# A nanobody against a bacterial DUF4314 domain-containing protein

Target sequence: MKYPNKDYIEHLRRKYPPGTRLQLGCMEDEFPVPPGSMGTVECIDDAGQIHMNWDCGRSLALIPGVDSFSRLPVPKEKDGDAR

Starting nanobody, numbered sequentially rather than by an antibody scheme: EVQLLESGGGEVQPGGSLRLSCAASGFTFSDSYMSWYRQAPGKQREWVSTITPSGIPMYAESVKGRFTISRDNAKNTLYLQMSSLRAEDTAVYYCAAAERLGRRIAPREPSGYDYWGQGTLVTVKP

Co-folded model of the target and the binder:
Amino acid sequence: MKYPNKDYIEHLRRKYPPGTRLQLGCMEDEFPVPPGSMGTVECIDDAGQIHMNWDCGRSLALIPGVDSFSRLPVPKEKDGDAR
Amino acid sequence: EVQLLESGGGEVQPGGSLRLSCAASGFTFSDSYMSWYRQAPGKQREWVSTITPSGIPMYAESVKGRFTISRDNAKNTLYLQMSSLRAEDTAVYYCAAAERLGRRIAPREPSGYDYWGQGTLVTVKP
Repeated sequence: MKYPNKDYIEHLRRKYPPGTRLQLGCMEDEFPVPPGSMGTVECIDDAGQIHMNWDCGRSLALIPGVDSFSRLPVPKEKDGDAR
Repeated sequence: EVQLLESGGGEVQPGGSLRLSCAASGFTFSDSYMSWYRQAPGKQREWVSTITPSGIPMYAESVKGRFTISRDNAKNTLYLQMSSLRAEDTAVYYCAAAERLGRRIAPREPSGYDYWGQGTLVTVKP
């Protein structure tokens, strides 16, 4: 089976919109991003890979259901009412 | 045998336009991530643009709004429409392909690509 269900892809795109901050738990790869690395979601492709702009400069994608990662808390907004 | 054959390079005046093509064979084009890279003399290869198998484009900041990547999966061909060309766009442009068979994608890392073309020269006159 080459591609995930379109509903699943839409779910991923809603859950991880561009700009979402993620922290890597672990991934299996020949040249992985180090565990604990943080990055920003660029987009979700039709194969269900999360394209990342890692803070360390890498672009290696995340694979939901295979890699472990977590969403980082969204910082409070500072314009206007935020503290 | 895999081949990526770039074409469409040439000389152009500043502000001009060119359309590059990359004819692909020997792999499953429709399941592949396709990219354009470029290399000016004395510089490292620089990522220009990537397009996913389904046609979702990504661009380097330096070319956003001026270049358009596209693909025709029925013809196994990748395109780069370049407009508003500048002297700094002068380079050899390379087509690159990454087959996805459960493999992780790294669009902006040259080591993430399985196949490379030989390049087509684009010269934007000063």

All structures and binding effects here are model predictions, not experimental findings.

## I105Q and P107V

In the binder's CDR3 loop, Ile105 rests on target His51 and hydrogen-bonds through its backbone to target Gln49 and Ala61, while Pro107 lies against target Ser59. If tested, this mutant should come out ahead of the starting design, and it becomes the parent sequence.

Gln105 keeps isoleucine's contacts, and Val107 gains a backbone hydrogen bond to target Ser59. Replacing proline frees a backbone NH, which may explain the gain, although neither mutation is tried alone.

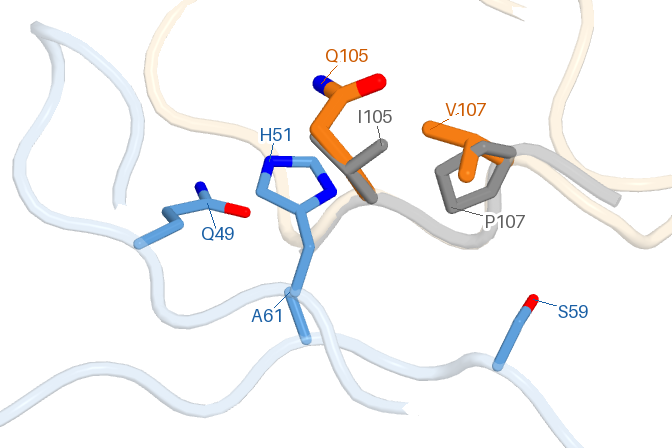
I105Q and P107V, with old side chains gray, new ones orange, and target Gln49, His51, Ser59 and Ala61 blue. Only one of the repeated predictions is pictured each time, with dashes for its possible hydrogen bonds; the text counts only contacts that most of the models share.

## Q105V and R108D

Binder Gln105 touches target His51, while Arg108 forms a salt bridge with target Glu42 and contacts Asn53 and Ser59. The predicted consequence of replacing both is that binding worsens greatly.

No reliable complex emerges. Aspartate would bring negative charge near target Glu42, plausibly turning attraction into repulsion.

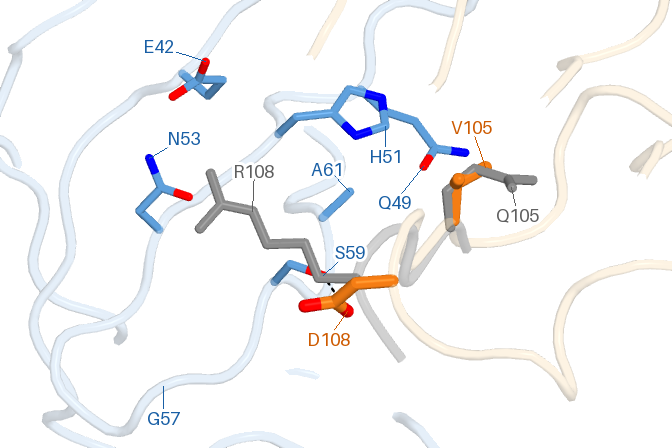
Q105V and R108D near target Glu42, His51, Asn53 and Ser59.

## R104Q and V107S

Binder Arg104 pairs with target Asp29 and Asp67, hydrogen-bonds to the backbone of Glu28 and Ala61, and lies along Met27, Leu60 and Ile63. Val107 bonds to target Ser59 through its backbone. Evaluated computationally, the mutations hurt binding badly.

The mutant cannot be placed with confidence. Glutamine is shorter than arginine and uncharged, so lost salt bridges are a likely cause, though serine may contribute.

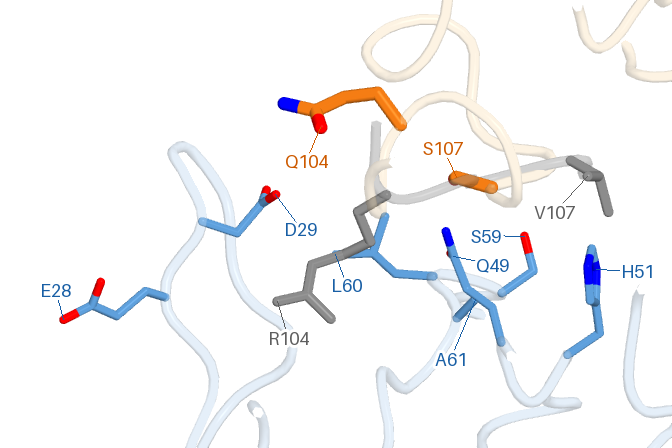
R104Q and V107S near target Glu28, Asp29, Ser59 and Leu60.

## Q105V

Only binder Gln105, which leans on target His51, changes here. The mutant seems, in the prediction, to bind less strongly than the parent sequence.

Val105 keeps the backbone bonds to target Gln49 and Ala61 but loses His51, probably because it is too short. The earlier pairing with R108D fares worse still, suggesting that aspartate does its own damage.

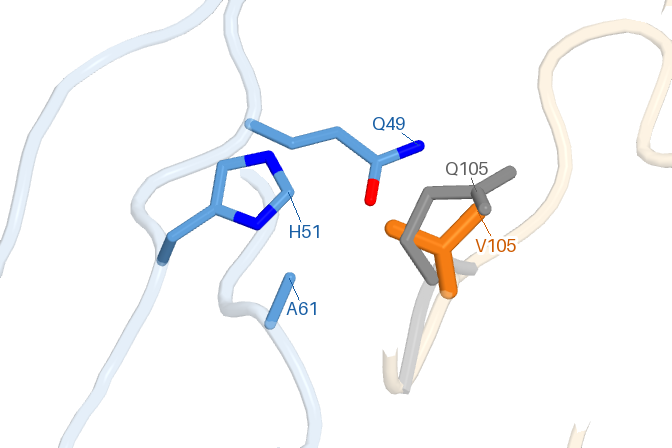
Q105V beside target Gln49, His51 and Ala61.

## M58F and R108Y

Met58, in the binder's CDR2, covers target Glu42, Cys43 and His51, and binder Arg108 pairs with that same glutamate. Incorporating these mutations is expected to reduce affinity sharply.

No dependable binding mode is found. The rigid rings may fit poorly where flexible chains lay, and tyrosine cannot supply arginine's charge.

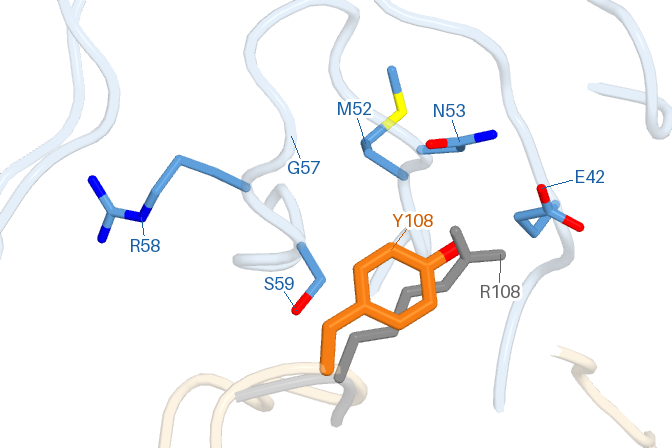
R108Y near target Glu42, Asn53 and Ser59.

## Y33W, R104K and V107A

Tyr33, in the binder's CDR1, hydrogen-bonds to target Asp45 and touches His51. Arg104 bridges target Asp29 and Asp67, and Val107 bonds to target Ser59. Introduced together, these mutations are a major predicted setback for binding.

The complex is too uncertain to read. Lysine keeps the charge but lacks arginine's broad array of hydrogen-bond donors, which could matter, as could tryptophan's bulk.

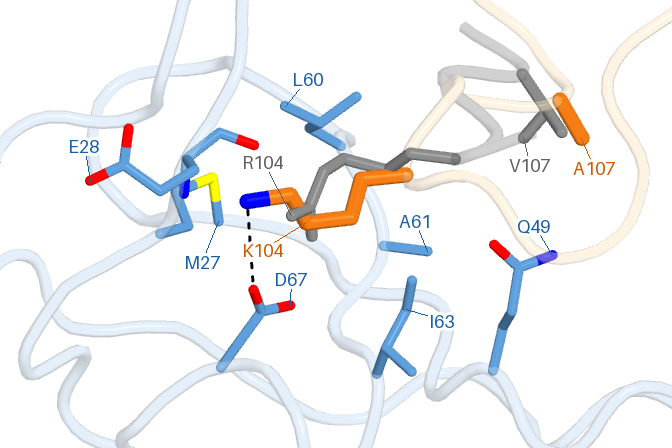
R104K and V107A near target Met27, Glu28, Leu60 and Asp67.

## D31N, A106L and E109T

Binder Asp31 hydrogen-bonds to target Tyr3, and Ala106 touches target Leu60. Glu109 forms a salt bridge with target Arg58 and hydrogen-bonds to Ser59. If tested, this mutant should fall far behind the parent sequence.

It finds no convincing position on the target. Losing the charge pair with Arg58 is one plausible reason, but the three effects cannot be separated.

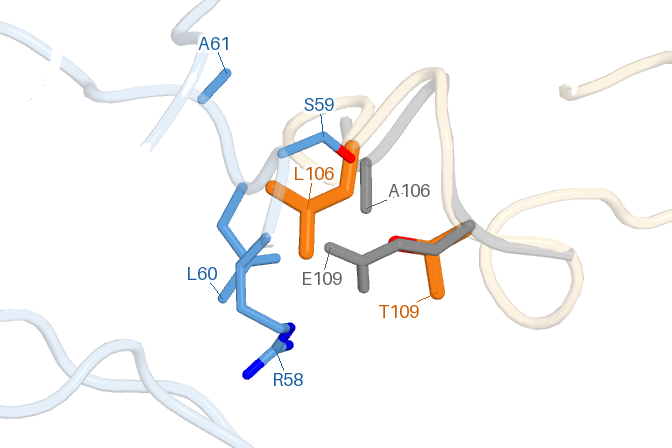
E109T and A106L laid onto the parent's pose, near target Arg58, Ser59 and Leu60.

## R100I, R103V and R104Y

Of these CDR3 arginines, Arg100 contacts target Tyr3 and Ala47, Arg103 makes a backbone bond to target Gln49, and Arg104 reaches target Asp29 and Asp67. The computed consequence is much weaker binding.

No trustworthy arrangement results. Stripping so much positive charge from the loop probably suits this acidic surface poorly.

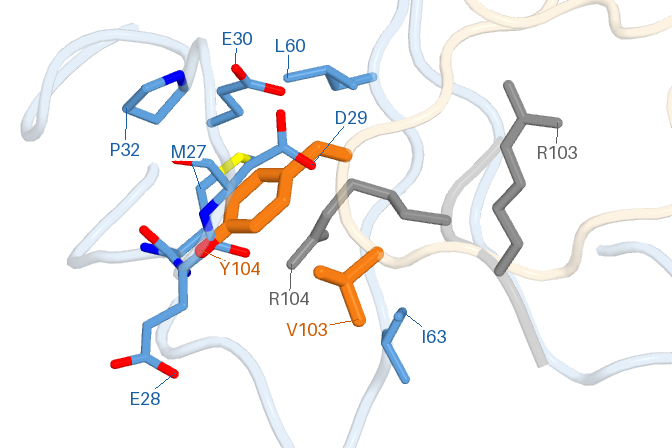
R104Y and R103V laid onto the parent's pose, near target Met27, Glu28, Asp29 and Ile63.

## R104M and R108K

Binder Arg104 meets both the target's aspartates and its nonpolar Met27, Leu60 and Ile63, while Arg108 engages target Glu42 and Asn53. When binding is modelled, this pair hurts it severely.

The binder's placement is unresolved. Methionine could mimic arginine's hydrocarbon stem but not its charged tip, so nonpolar contact may be insufficient at 104. Lys108 may share the blame.

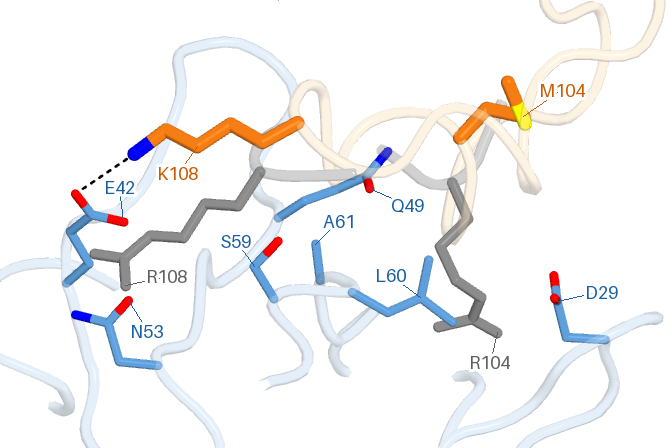
R104M and R108K near target Asp29, Glu42, Asn53 and Leu60.

## Y33V, R100Q and A106G

Binder Tyr33 contacts target Asp45 and His51, Arg100 contacts target Tyr3 and Ala47, and Ala106 sits on target Leu60. The modelled mutant appears to bind more strongly than the parent sequence, and replaces it.

Val33 has no steady partner, Gln100 still reaches target Tyr3 and Ala47, and Gly106 only grazes target Ser59 and Leu60. Elsewhere, binder Gln105 settles against target Gln49, and Glu109 against target Leu60. The loop may seat itself better, but the contacts do not clearly explain the gain.

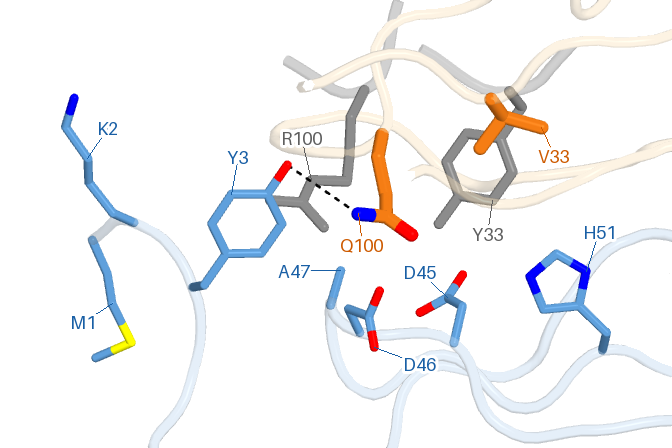
R100Q and Y33V near target Tyr3, Asp45, Ala47 and His51.

## Q100R, Q105I and V107P

These mutations restore starting residues where binder Gln100 bonds to target Tyr3, Gln105 lies against target Gln49 and His51, and Val107 bonds to target Ser59. Incorporating them is predicted to lower affinity greatly.

Ile105 retains glutamine's contacts, but Arg100 makes no lasting contact and Pro107 loses the backbone bond. Those losses may account for the drop. Since Val33 and Gly106 remain, they seem insufficient to sustain the earlier gains.

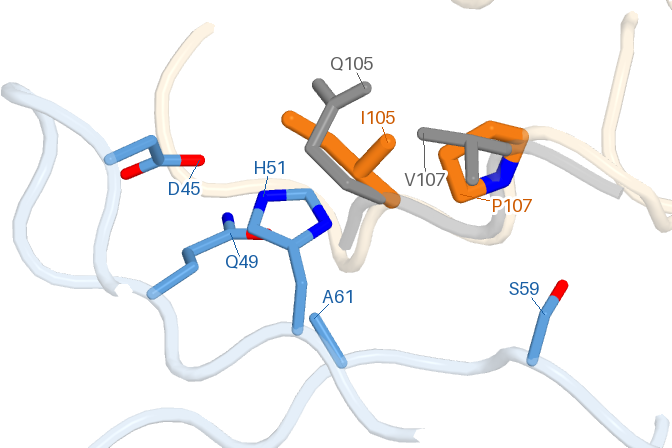
Q105I and V107P near target Gln49, His51, Ser59 and Ala61.

## Q105I and E109D

Binder Gln105 rests on target Gln49 and His51, while Glu109 engages target Arg58, Ser59 and Leu60. In this binder, the pair is a large setback for predicted binding.

Ile105 keeps only its backbone bonds, and Asp109 merely brushes target Arg58 and Ser59. Aspartate has glutamate's charge but is one carbon shorter, so reach may matter, although Q105I confounds the comparison.

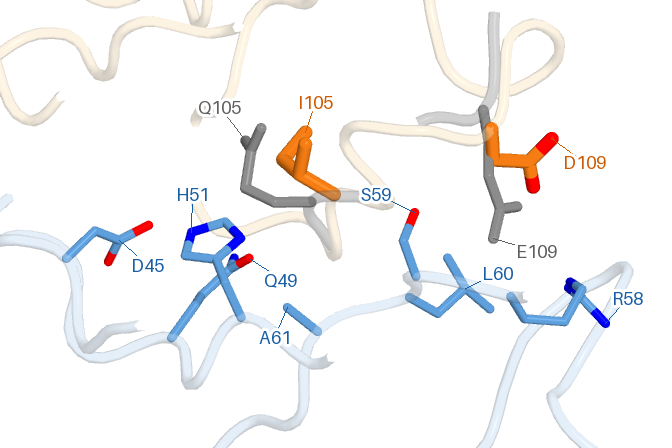
Q105I and E109D near target His51, Arg58, Ser59 and Leu60.

## Q105I and G106P

Binder Gln105 bonds through its backbone to target Gln49 and Ala61, and neighbouring Gly106 skims target Ser59 and Leu60. If tested, this mutant should trail the parent sequence by a wide margin.

No credible bound structure appears. Proline restricts the backbone and could distort the bonded stretch beside it, while isoleucine may add its own cost.

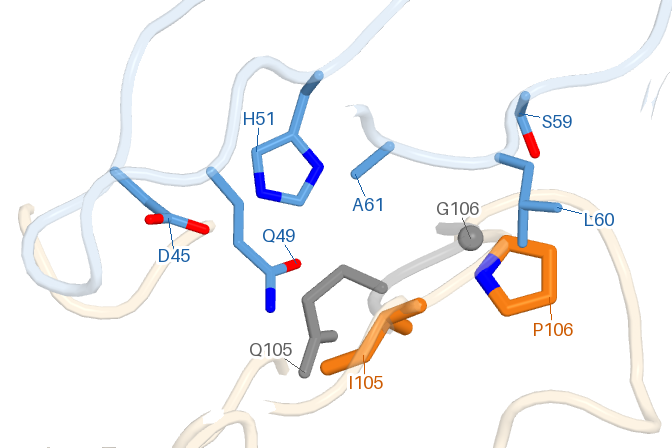
Q105I and G106P near target Gln49, His51, Leu60 and Ala61.

## G106R

Binder Gly106, with no side chain, makes only glancing contact with target Ser59 and Leu60. The predicted consequence of arginine here is that binding improves, and this mutant becomes the parent sequence.

Arg106 lies against target Leu60 and forms a salt bridge with Asp29. These gains apparently outweigh its closeness to the positively charged target Arg58. Because the mutation comes alone, it can take the credit.

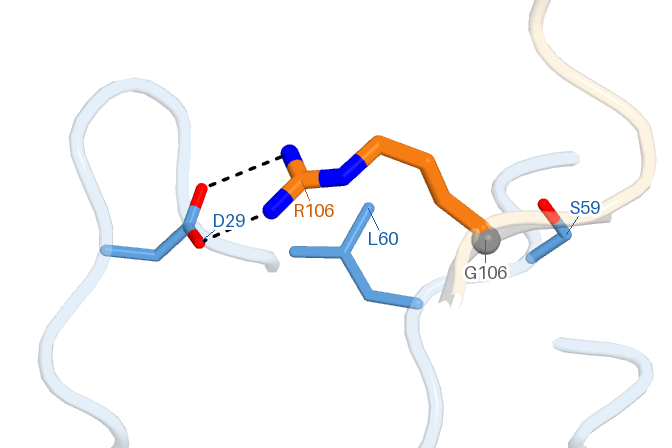
G106R beside target Asp29, Ser59 and Leu60.

## Q105S

Binder Gln105 touches target His51 while its backbone bonds to target Gln49 and Ala61. Evaluated in the model, serine hurts binding greatly.

The backbone bonds survive, but the His51 contact disappears, as do hydrogen bonds from binder Gln100 to target Tyr3 and from Glu109 to the target's Ser59 side chain. As with valine, a short side chain seems to leave the loop less well supported.

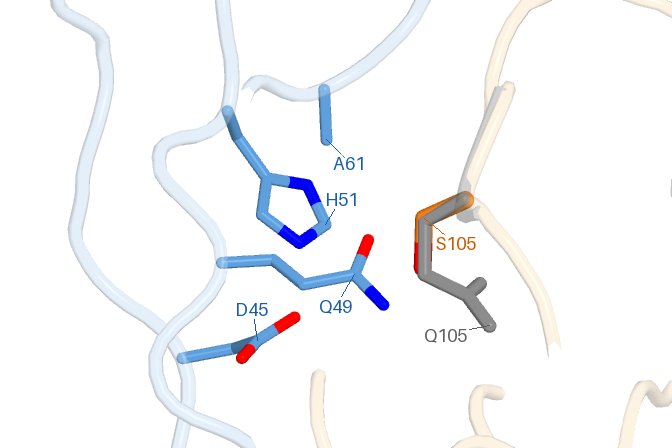
Q105S near target Asp45, Gln49, His51 and Ala61.

## L101F, R103H and E109K

Binder Leu101 nestles among target Met1, Lys2, Tyr3 and Ala47. Arg103 makes a backbone bond to target Gln49, and Glu109 pairs with target Arg58. By prediction, this mutant seems to bind far less strongly than the parent sequence.

Its position on the target is uncertain. Lys109 would face the like charge of Arg58, a likely penalty, though the other mutations may also count.

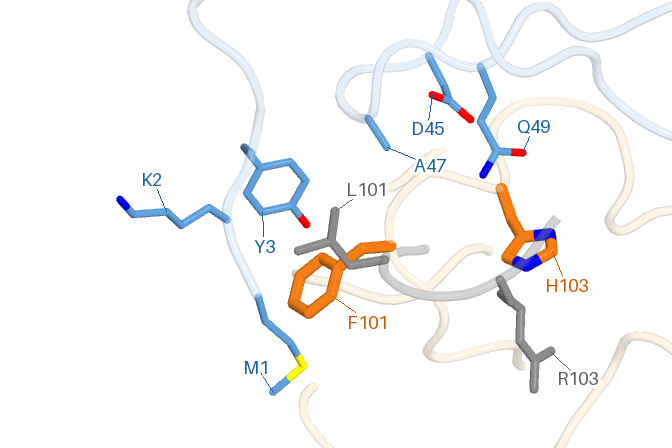
L101F and R103H laid onto the parent's pose, near target Met1, Tyr3, Ala47 and Gln49.

## L101M and E109N

Binder Leu101 contacts the target's N-terminal residues and Ala47, while Glu109 holds target Arg58 and Ser59. Incorporating both mutations is expected to cut affinity steeply.

Met101 keeps leucine's partners except target Met1, whereas Asn109 has no stable contact, and binder Val107 loses its bond to target Ser59. The loss of glutamate therefore looks the likelier cause, though it is not isolated.

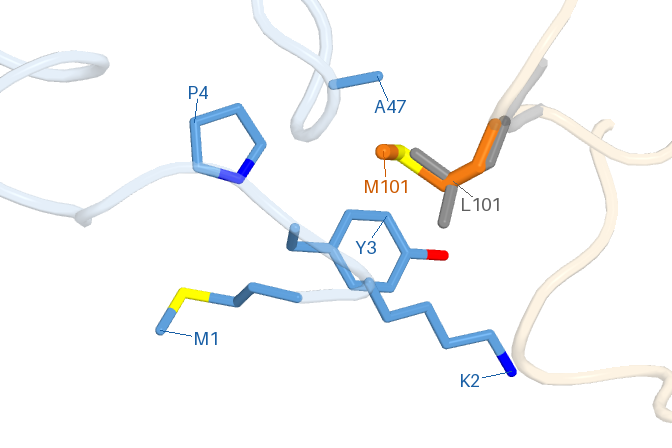
L101M near target Met1, Lys2, Tyr3 and Ala47.

## What this target wants from a binder

The best design is the G106R mutant, predicted to bind far better than the starting nanobody, with a confidently modelled interface. Relative to the start, it carries Y33V, R100Q, I105Q, A106R and P107V.

Final sequence: EVQLLESGGGEVQPGGSLRLSCAASGFTFSDSVMSWYRQAPGKQREWVSTITPSGIPMYAESVKGRFTISRDNAKNTLYLQMSSLRAEDTAVYYCAAAEQLGRRQRVREPSGYDYWGQGTLVTVKP

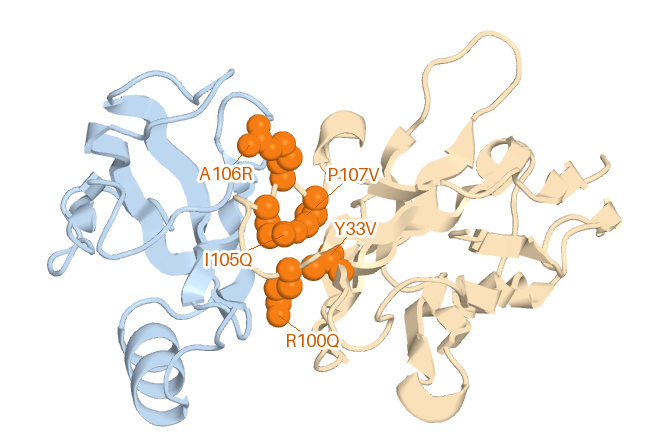
The final complex, with the target pale blue, the binder pale orange and side chains that differ from the start as orange spheres.

The predictions favor a CDR3 whose backbone hydrogen-bonds to target Gln49, Ser59 and Ala61, held by long charged side chains. Binder Arg104 and Arg106 face the acidic patch around target Asp29 and rest on Leu60, while Glu109 complements target Arg58. Arginine also appears preferred at binder position 108, although in the final complex it bonds to the backbone of target Gly57 and Arg58 instead of pairing with Glu42.

At binder position 105, glutamine is favored, probably for its reach to target His51, and valine at 107 permits the backbone bond to target Ser59. Around this core, binder Gln100 offers a polar group to target Tyr3, Leu101 a nonpolar surface to the target's N-terminus, and Met58 a flexible chain to target Cys43 and His51. An aromatic residue at binder position 33 appears dispensable.

The predictions argue against short side chains at binder position 105, proline at 106 or 107, and shortening, neutralizing or reversing the charged residues at 104, 108 and 109. Only positions 105 and 106 are probed by single mutations, so the other preferences remain inferences from combined changes.